# Designing a minibinder against a Eubacteriales transcriptional regulator

The most distinctive residue of this site is a loop valine, which the starting binder surrounded with side chains from its second and third helices. It belongs to a transcriptional regulator from Eubacteriales, possibly one domain of the full protein.

Target sequence: MNNLFRQMLICEKKIHQIKLDSIQDDFNQNEWIIMNSLYEVQVEKVLENDAMKHPGVRCLAEMMQCTPPMISKILRGLEKKDMITRSMDQQDKRNVQVTLTEFGKEKVKEGRIVLAAYTDQIVKRFGEEKLGQIIDFMNEFYEVSKEVMNDMNTENN

Starting 64-residue binder: MDIFDALEDLIKKNGKEPYGNFALKLLKSLKRRMKRKGISSEEKERILEILSFIIFIYVRFFSP

Folding the sequences together gives this model.
């Protein structure tokens, strides 16, 4: 493997390992994902299906690819922080419906503002022109990689 | 290729990752909204903002 190729892989990994825990103090990673997902369906109303407005433990467990007990534990923590309320589904009493509180909605909005400010500062300090050049090079690198893979696949025919 | 098609393709190629199926449902709905006749510039900007958070969550936490 070429030395520059190795250096590129290491750089990519370093960027992905930057911890974003300090962006906001209200949520850990799993809590943030769940709270944002609820915000998209309940506040932004992205899904037009009313059944998704109040997703239950099973829906959240499927989304996160984790067990219902693990989801229930996360939801208890969020409820203790007054971020959500849990209620029994009147059509299925075993399905606990989850709803953002007004406080929870505010905290998601604050976290989104902080995240947007963080990324905007990266672009500002790094520079839009340099970022555009990186994007152009990454797209070219992708096209070359795809061509090499396609050539390897067609060598046998 | 527009941003919706590119992101949908990316998620589909990674297989059934956590969050991926949920993100695809959101993207399909947002794509339909973006294509509605008479959509305002404010609504377009709001859709792009929502898309940015979906991209961030998927790429940062669920993409390999």
């Amino acid at each position: 493997m070429n030395n520059l190729f190795r250096q590129m892989l290491i750089c990519e990994k370093k960027i992905h390992q930057i911890k974003l825990d300090s962006i906001q103090d209200d949520f850990n990673q799993n809590e943030w994902i769940i709270m944002n997902s609820l915000y998209e369906v309940q506040v932004e109303k992205v899904l037009e299906n009313d059944a998704m407005k109040h997703p239950g433990v099973r829906c959240l467990a499927e989304m996160m690819q984790c067990t219902p007990p693990m989801i229930s534990k996360i939801l208890r923590g969020l409820e203790k922080k007054d971020m959500i309320t849990r209620s029994m589904d009147q059509q299925d009493k075993r399905n606990v419906q989850v709803t953002l509180t007004e406080f929870g909605k505010e905290k998601v909005k604050e976290g989104r503002i902080v995240l947007a400010a963080y990324t905007d500062q990266i672009v500002k300090r790094f520079g839009e022109e340099k970022l555009g050049q990186i994007i152009d090079f990454m797209n070219e690198f992708y096209e070359v990689s795809k061509e090499v893979m396609n050539d390897m696949n067609t060598e046998n025919n | 290729m527009d941003i919706f098609d590119a992101l949908e393709d990316l998620i589909k190629k990674n297989g059934k990752e956590p969050y991926g199926n949920f993100a695809l449902k959101l993207l399909k709905s947002l794509k339909r909204r973006m294509k509605r006749k008479g959509i305002s510039s404010e609504e377009k900007e709001r859709i792009l903002e929502i898309l940015s958070f979906i991209i961030f969550i998927y790429v940062r936490f669920f993409s390999p």

All structures were computed, and whether an edit helped or hurt binding was a prediction that no experiment checked.

That valine, target Val46, met binder Leu26, Ser29, Leu30, Arg33 and Ile50. Nearby, binder Tyr19 and Phe22 lay against target Met63. The end of the binder's third helix, from Phe56 to Phe62, reached the target around Leu20 and Ile33. Each mutant carried edits to the running best, initially the starting design, and was compared with it.

## The end of the third helix

Phe56→Tyr + Arg60→Lys + Phe61→Tyr gave a large predicted loss. Binder Arg60 had hydrogen-bonded to the backbone of target His16 and Ile18, with Phe56 against target Leu20 and Leu115, and Phe61 against target Gln29 and Ile33. The mutant could not be placed reliably. Lysine lacks arginine's broad array of hydrogen-bond donors, which may have mattered, but the edits were not separated.

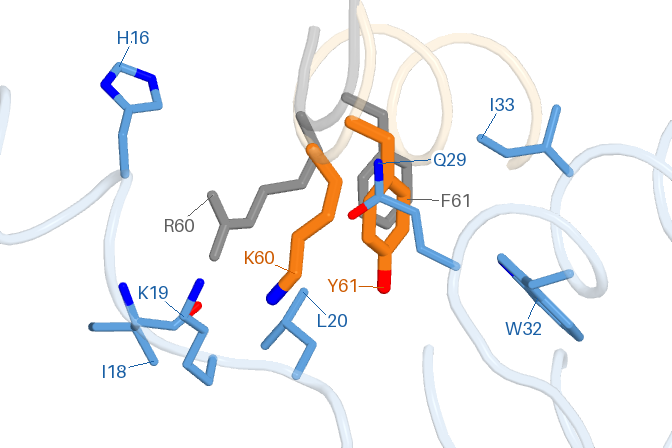
Phe61→Tyr and Arg60→Lys laid onto the earlier pose near target His16, Ile18 and Ile33, with old side chains gray, new ones orange and target residues blue. Dashes in these pictures mark polar contacts in a single prediction; a bond that most other predictions lack is treated as absent in the text.

Arg36→Trp + Arg60→Ile + Phe62→Leu was a far poorer predicted binder, with no dependable pose. Tryptophan could not replace the salt bridge from binder Arg36 to target Glu48, and an isoleucine side chain could not supply Arg60's hydrogen bonds. Leucine also offered less surface than Phe62 had laid against target Ile33.

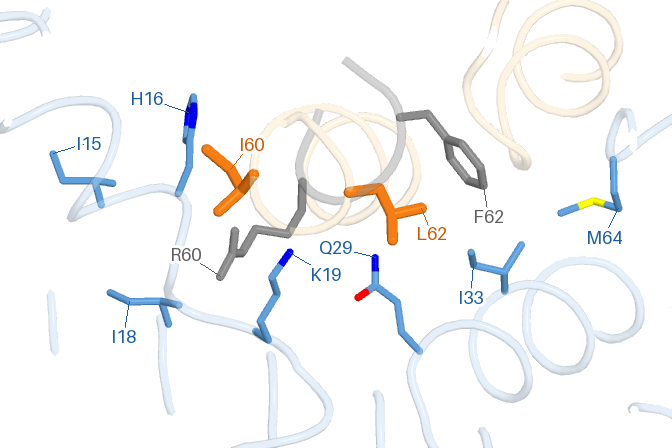
Arg60→Ile and Phe62→Leu near target His16, Ile18, Ile33 and Met64.

With Lys16→Asn + Arg60→Lys + Phe61→Tyr, the predicted loss was again large and the pose uncertain. Binder Lys16, in the loop after the first helix, had only grazed target Gln65. Suspicion therefore fell on the two edits shared with the first mutant, at positions 60 and 61.

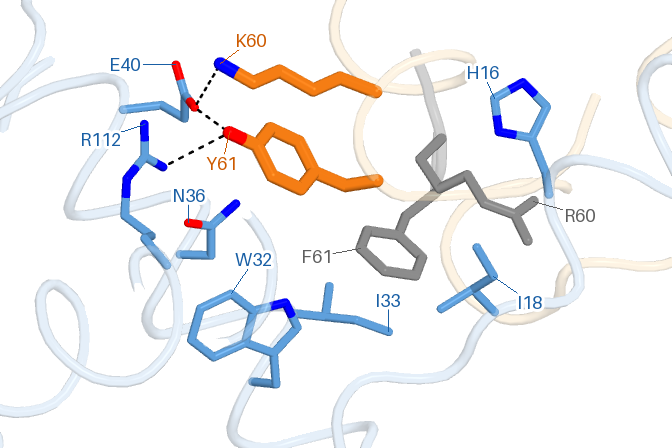
Arg60→Lys and Phe61→Tyr with target His16, Ile18, Trp32 and Ile33.

Leu7→Phe + Phe61→Tyr produced a predicted gain and became the running best. Binder Tyr61 kept phenylalanine's contacts with target Gln29 and Ile33, added packing against Trp32 and Asp21, and hydrogen-bonded to Asp21. A ring with a polar tip plausibly suits this mixed surface, although position 7, in the first helix and without steady target contact, could have helped indirectly. Tolerance of tyrosine here made Arg60→Lys the likelier culprit earlier.

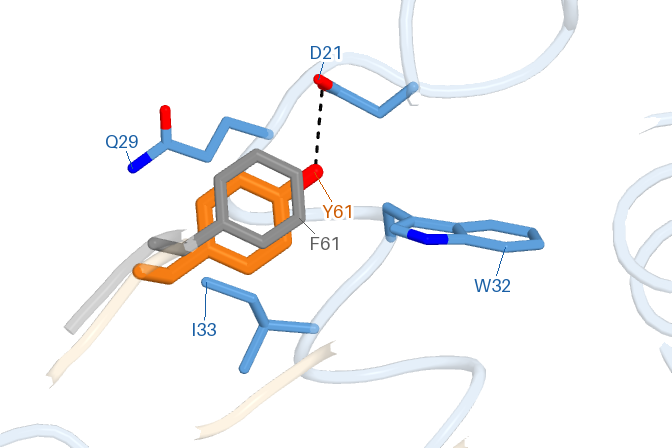
Phe61→Tyr among target Asp21, Gln29, Trp32 and Ile33.

## The second helix and its neighbors

Lys13→Trp + Phe22→Thr + Lys25→Phe was a much poorer predicted binder and had no trustworthy pose. Binder Phe22 had nestled among target Ser37, Val41, Met52 and Met63, a largely nonpolar patch that threonine is probably too small to fill. The edits also removed Lys13, a hydrogen-bond partner of target Tyr142, while Lys25 had merely brushed target Leu47.

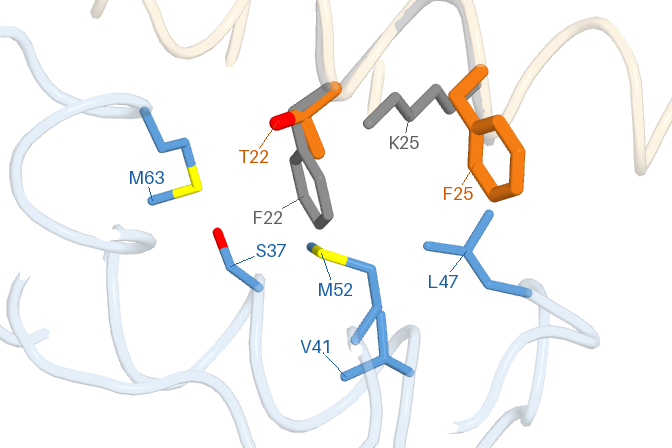
Phe22→Thr and Lys25→Phe laid onto the earlier pose beside target Val41, Leu47, Met52 and Met63.

A large predicted loss followed Leu26→Asn + Arg60→Phe + Tyr61→Asn. Binder Leu26 had rested against target Glu40, Val46 and Leu47, where a small amide is a poor substitute for hydrocarbon. Arg60's hydrogen-bonding side chain and the Tyr61 ring went too. With no credible pose, the blame could not be divided.

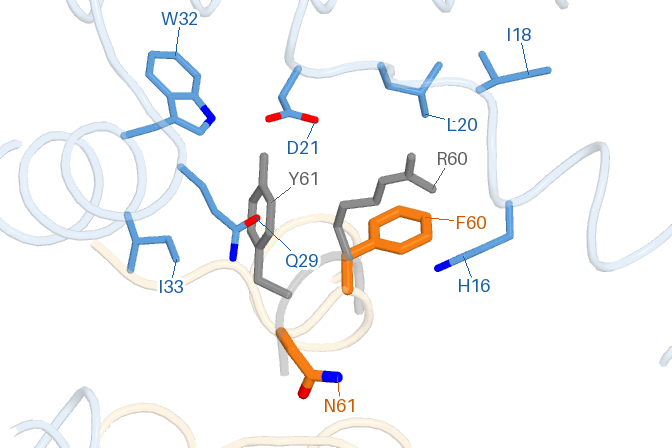
Arg60→Phe and Tyr61→Asn laid onto the earlier pose near target His16, Ile18, Asp21 and Trp32.

Leu30→Val + Arg33→Gln also made a far poorer predicted binder, with an unresolved pose. Both binder residues had touched target Val46, and Arg33 had hydrogen-bonded to the backbone of target Lys45 and Val46. Shortening both may have loosened the grip on this loop, and valine is also less favorable than leucine within a helix.

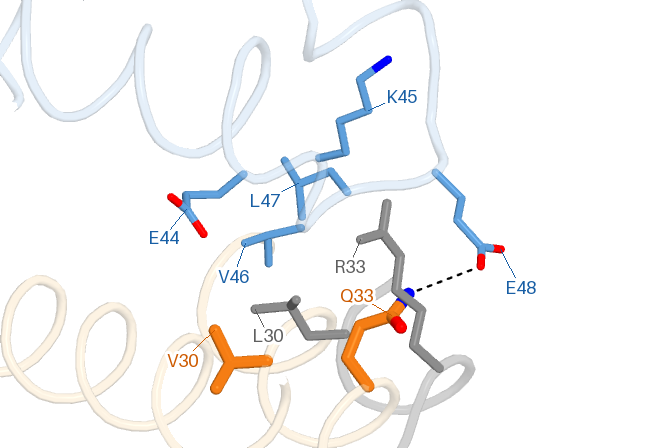
Arg33→Gln and Leu30→Val beside the target segment from Glu44 to Glu48.

## The binder's loop and the polar contacts

Lys16→Asn + Glu17→Leu + Ile54→Thr was a better predicted binder and took over as the running best. Binder Asn16 hydrogen-bonded to target Gln65, where lysine had made no steady contact. Glu17 had bonded to and packed against the same glutamine, and Leu17 held it through a backbone hydrogen bond. In the third helix, Thr54 hydrogen-bonded to target Glu40, which isoleucine had only leaned on.

Small polar side chains seem well matched to these polar partners, though no single edit can take the credit. Binder Phe22 also picked up target Leu47. Tyr61 lost its contacts with target Asp21 and Trp32, so the gain did not require them.

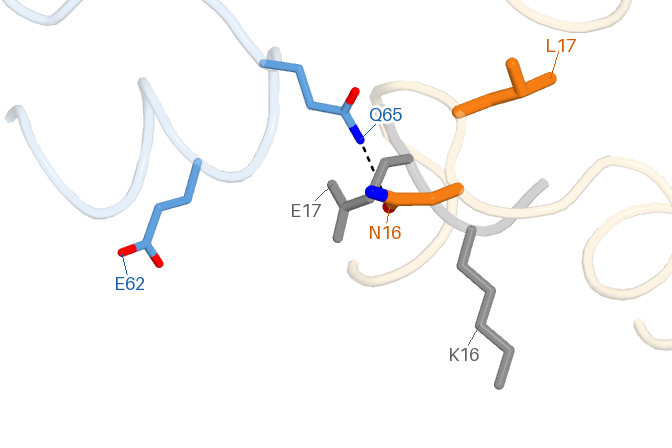
Glu17→Leu and Lys16→Asn near target Glu62 and Gln65.

Leu10→Phe + Arg60→Phe brought a predicted loss. Binder Phe60 lay against target His16 but gave up arginine's hydrogen bonds to His16 and Ile18 and its packing on Leu20. Position 10, in the first helix, had no steady target contact before or after. The likeliest reading is that a ring cannot satisfy the target backbone as arginine did.

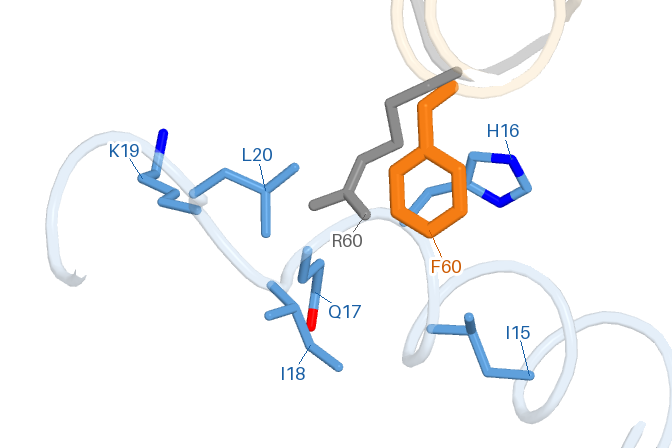
Arg60→Phe beside target His16, Ile18 and Leu20.

## The hydrophobic middle of the interface

For Phe22→Asp + Arg33→Pro, the prediction was a large loss, and no convincing pose emerged. Aspartate put a charge where binder Phe22 had met target Val41, Leu47, Met52 and Met63. Binder Arg33 by now only skimmed the target's Val46 loop, but proline could have disrupted the second helix.

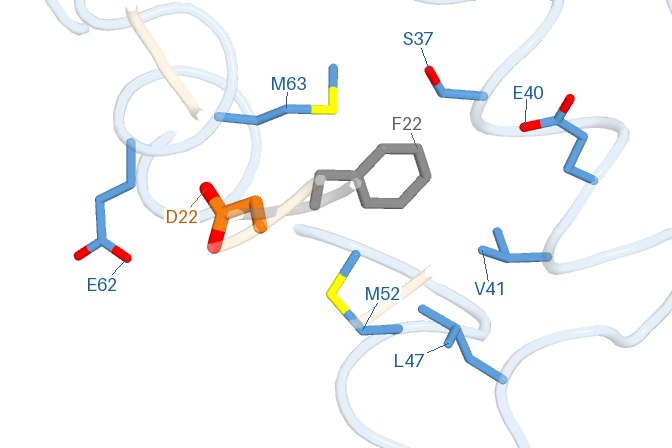
Phe22→Asp laid onto the earlier pose among target Val41, Leu47, Met52 and Met63.

Leu26→Arg + Thr54→Val was a much poorer predicted binder. The pose shifted, and neither new residue held steady contact with the target. Binder Leu26's packing against target Val46 and Leu47 disappeared, as did Thr54's hydrogen bond to target Glu40 and the binder loop's bonds to target Gln65. Arginine probably fit badly against the nonpolar pair, and valine has threonine's shape without its hydroxyl.

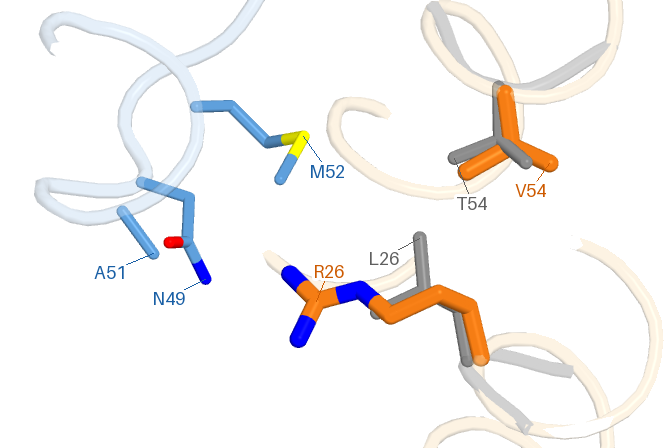
Leu26→Arg and Thr54→Val, with the old binder laid onto the new pose, near target Asn49, Ala51 and Met52.

Phe22→Leu + Leu30→Phe + Phe53→Tyr led to a large predicted loss without a reliable pose. These mild-looking edits shrank the side chain facing target Met52 and Met63, enlarged the one on target Val46, and added a hydroxyl to the ring against target Arg112 and Leu115. Shape may matter here as much as hydrophobicity.

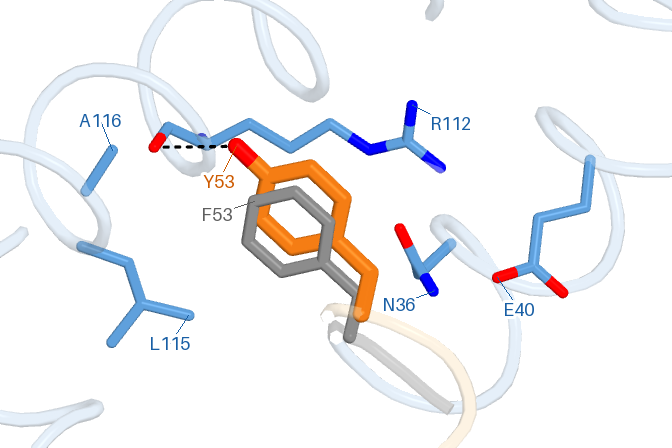
Phe53→Tyr near target Asn36, Glu40, Arg112 and Leu115.

## Around target Ile33

Asn16→Gln + Lys25→Tyr + Tyr61→Arg came out a far poorer predicted binder. Binder Gln16, only one methylene longer, lost the hydrogen bond to target Gln65, and Leu17's bond went too. Arg61 still touched target Ile33 and bonded to the backbone of target Met64, but it left target Gln29, while binder Tyr19 came away from Ile33. Position 25 remained marginal. The new bond apparently did not make up for the disturbed loop.

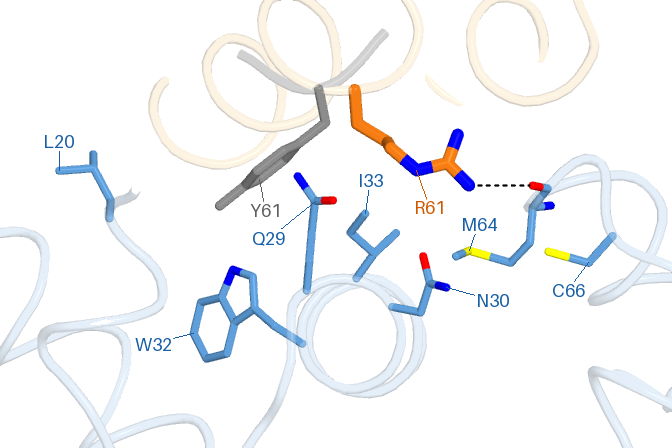
Tyr61→Arg among target Gln29, Trp32, Ile33 and Met64.

Arg60→Glu + Tyr61→Phe + Phe62→Asp caused a large predicted loss. Binder Glu60, whose carboxylate cannot donate to backbone carbonyls, scarcely reached target Ile18. Asp62 abandoned the packing against target Ile33 and Met64, and Phe61 retained only Ile33. Both acids looked ill suited to their surroundings.

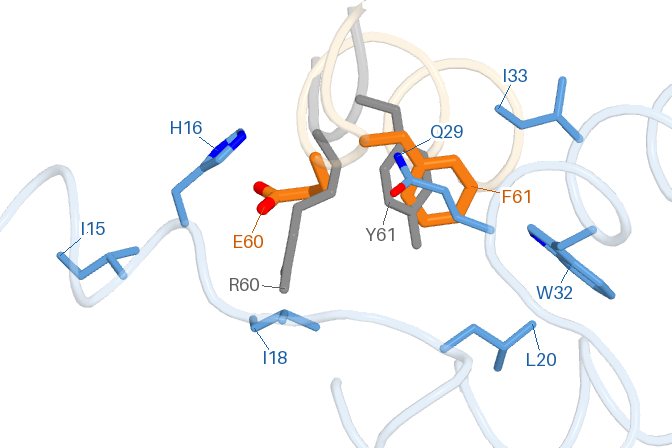
Arg60→Glu and Tyr61→Phe near target His16, Ile18, Gln29 and Ile33.

## The aromatic contacts

The predicted loss from Phe22→Ile + Ile50→His was large. Of the target residues around binder Phe22, isoleucine kept only Met52. In the third helix, His50 hydrogen-bonded to target Glu40 and still touched Glu44 and Val46, but the binder loop lost its bonds to target Gln65. Isoleucine probably could not span the patch as the ring had.

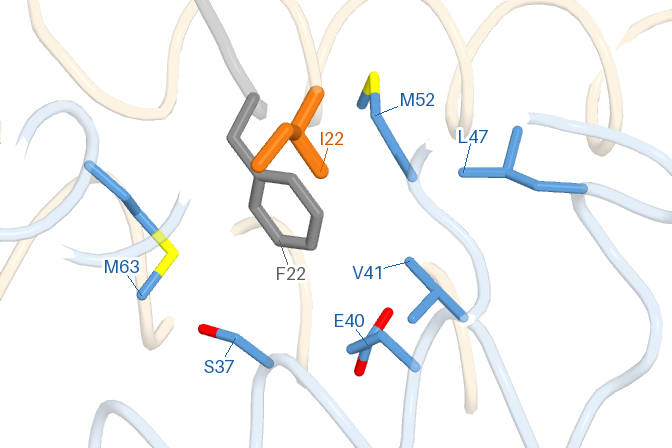
Phe22→Ile among target Ser37, Val41, Met52 and Met63.

Arg33→Ala + Phe53→Trp was a poorer predicted binder. Binder Trp53 met the same target residues as phenylalanine, Arg112 and Leu115, and position 33 stayed at the fringe. Elsewhere, binder Phe22 and Leu26 lost target Leu47, and Leu26 also lost Val46, although other side chains picked up those partners. The contacts at the edited positions did not explain the result.

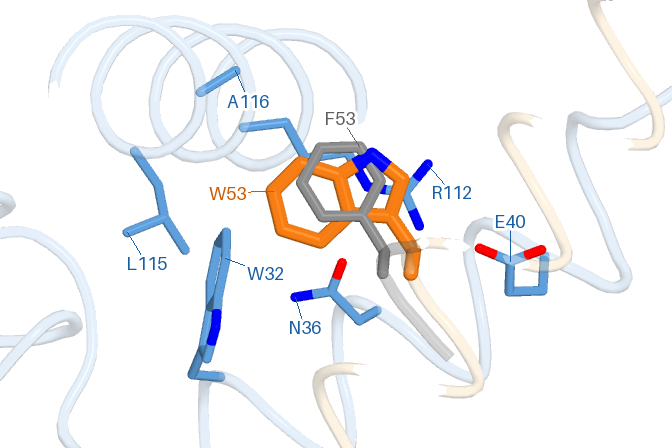
Phe53→Trp near target Trp32, Arg112 and Leu115.

Asn16→Lys + Leu17→Glu + Tyr61→Phe, which restored three starting residues, gave a predicted loss. The hydrogen bonds from binder positions 16 and 17 to target Gln65 vanished, while Phe61 touched target Gln29 and Ile33 just as tyrosine had. That suggests the loop edits had contributed to the earlier gain, though the tyrosine hydroxyl's role was not isolated.

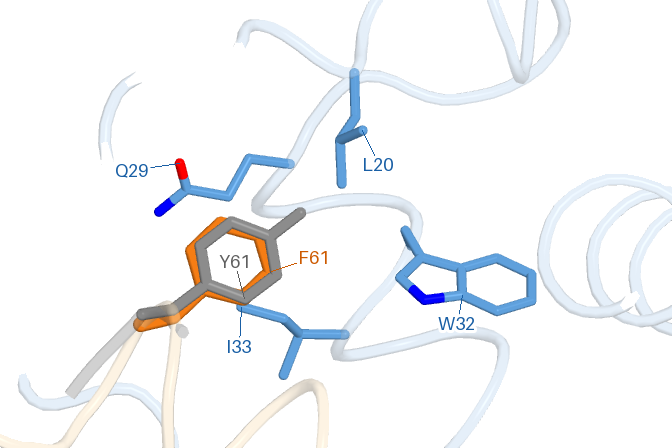
Tyr61→Phe with target Leu20, Gln29, Trp32 and Ile33.

## What this target wants from a binder

The best design overall carried Leu7→Phe + Lys16→Asn + Glu17→Leu + Ile54→Thr + Phe61→Tyr. It was a far better predicted binder than the start, with a confidently modelled interface.

Final sequence: MDIFDAFEDLIKKNGNLPYGNFALKLLKSLKRRMKRKGISSEEKERILEILSFTIFIYVRYFSP

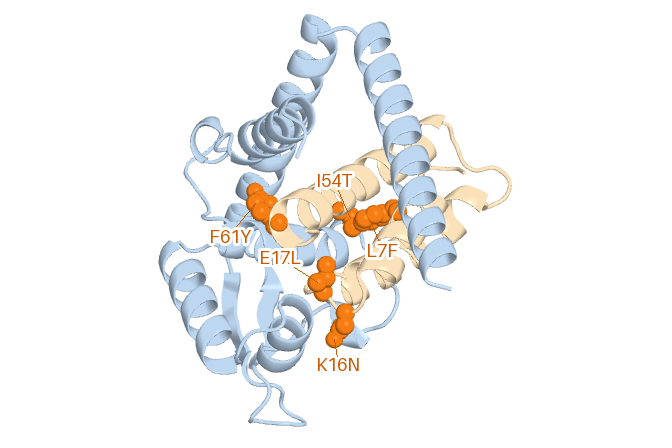
The final complex, with the target pale blue, the binder pale orange and side chains that differ from the start as orange spheres.

The predictions favor a closely fitted hydrophobic middle: binder Phe22 across target Val41, Leu47, Met52 and Met63, leucines at binder positions 26 and 30 on target Val46, and Phe53 against target Arg112 and Leu115. They also favor aromatic rings at binder positions 19, 61 and 62 around target Ile33.

Around that packing, the preferred polar contacts were binder Arg60 to the backbone of target His16 and Ile18, Asn16 and the Leu17 backbone to target Gln65, and Thr54 to target Glu40. Long polar side chains suited the first, and short ones the other two.

Because the edits came in groups, these preferences are inferences. Still, every mutant that replaced Phe22 or Arg60 was a poorer predicted binder, even with leucine or lysine as the respective substitute. The predictions also argue against polar or charged residues at binder position 26, an acid at 62, and giving up the ring at 61.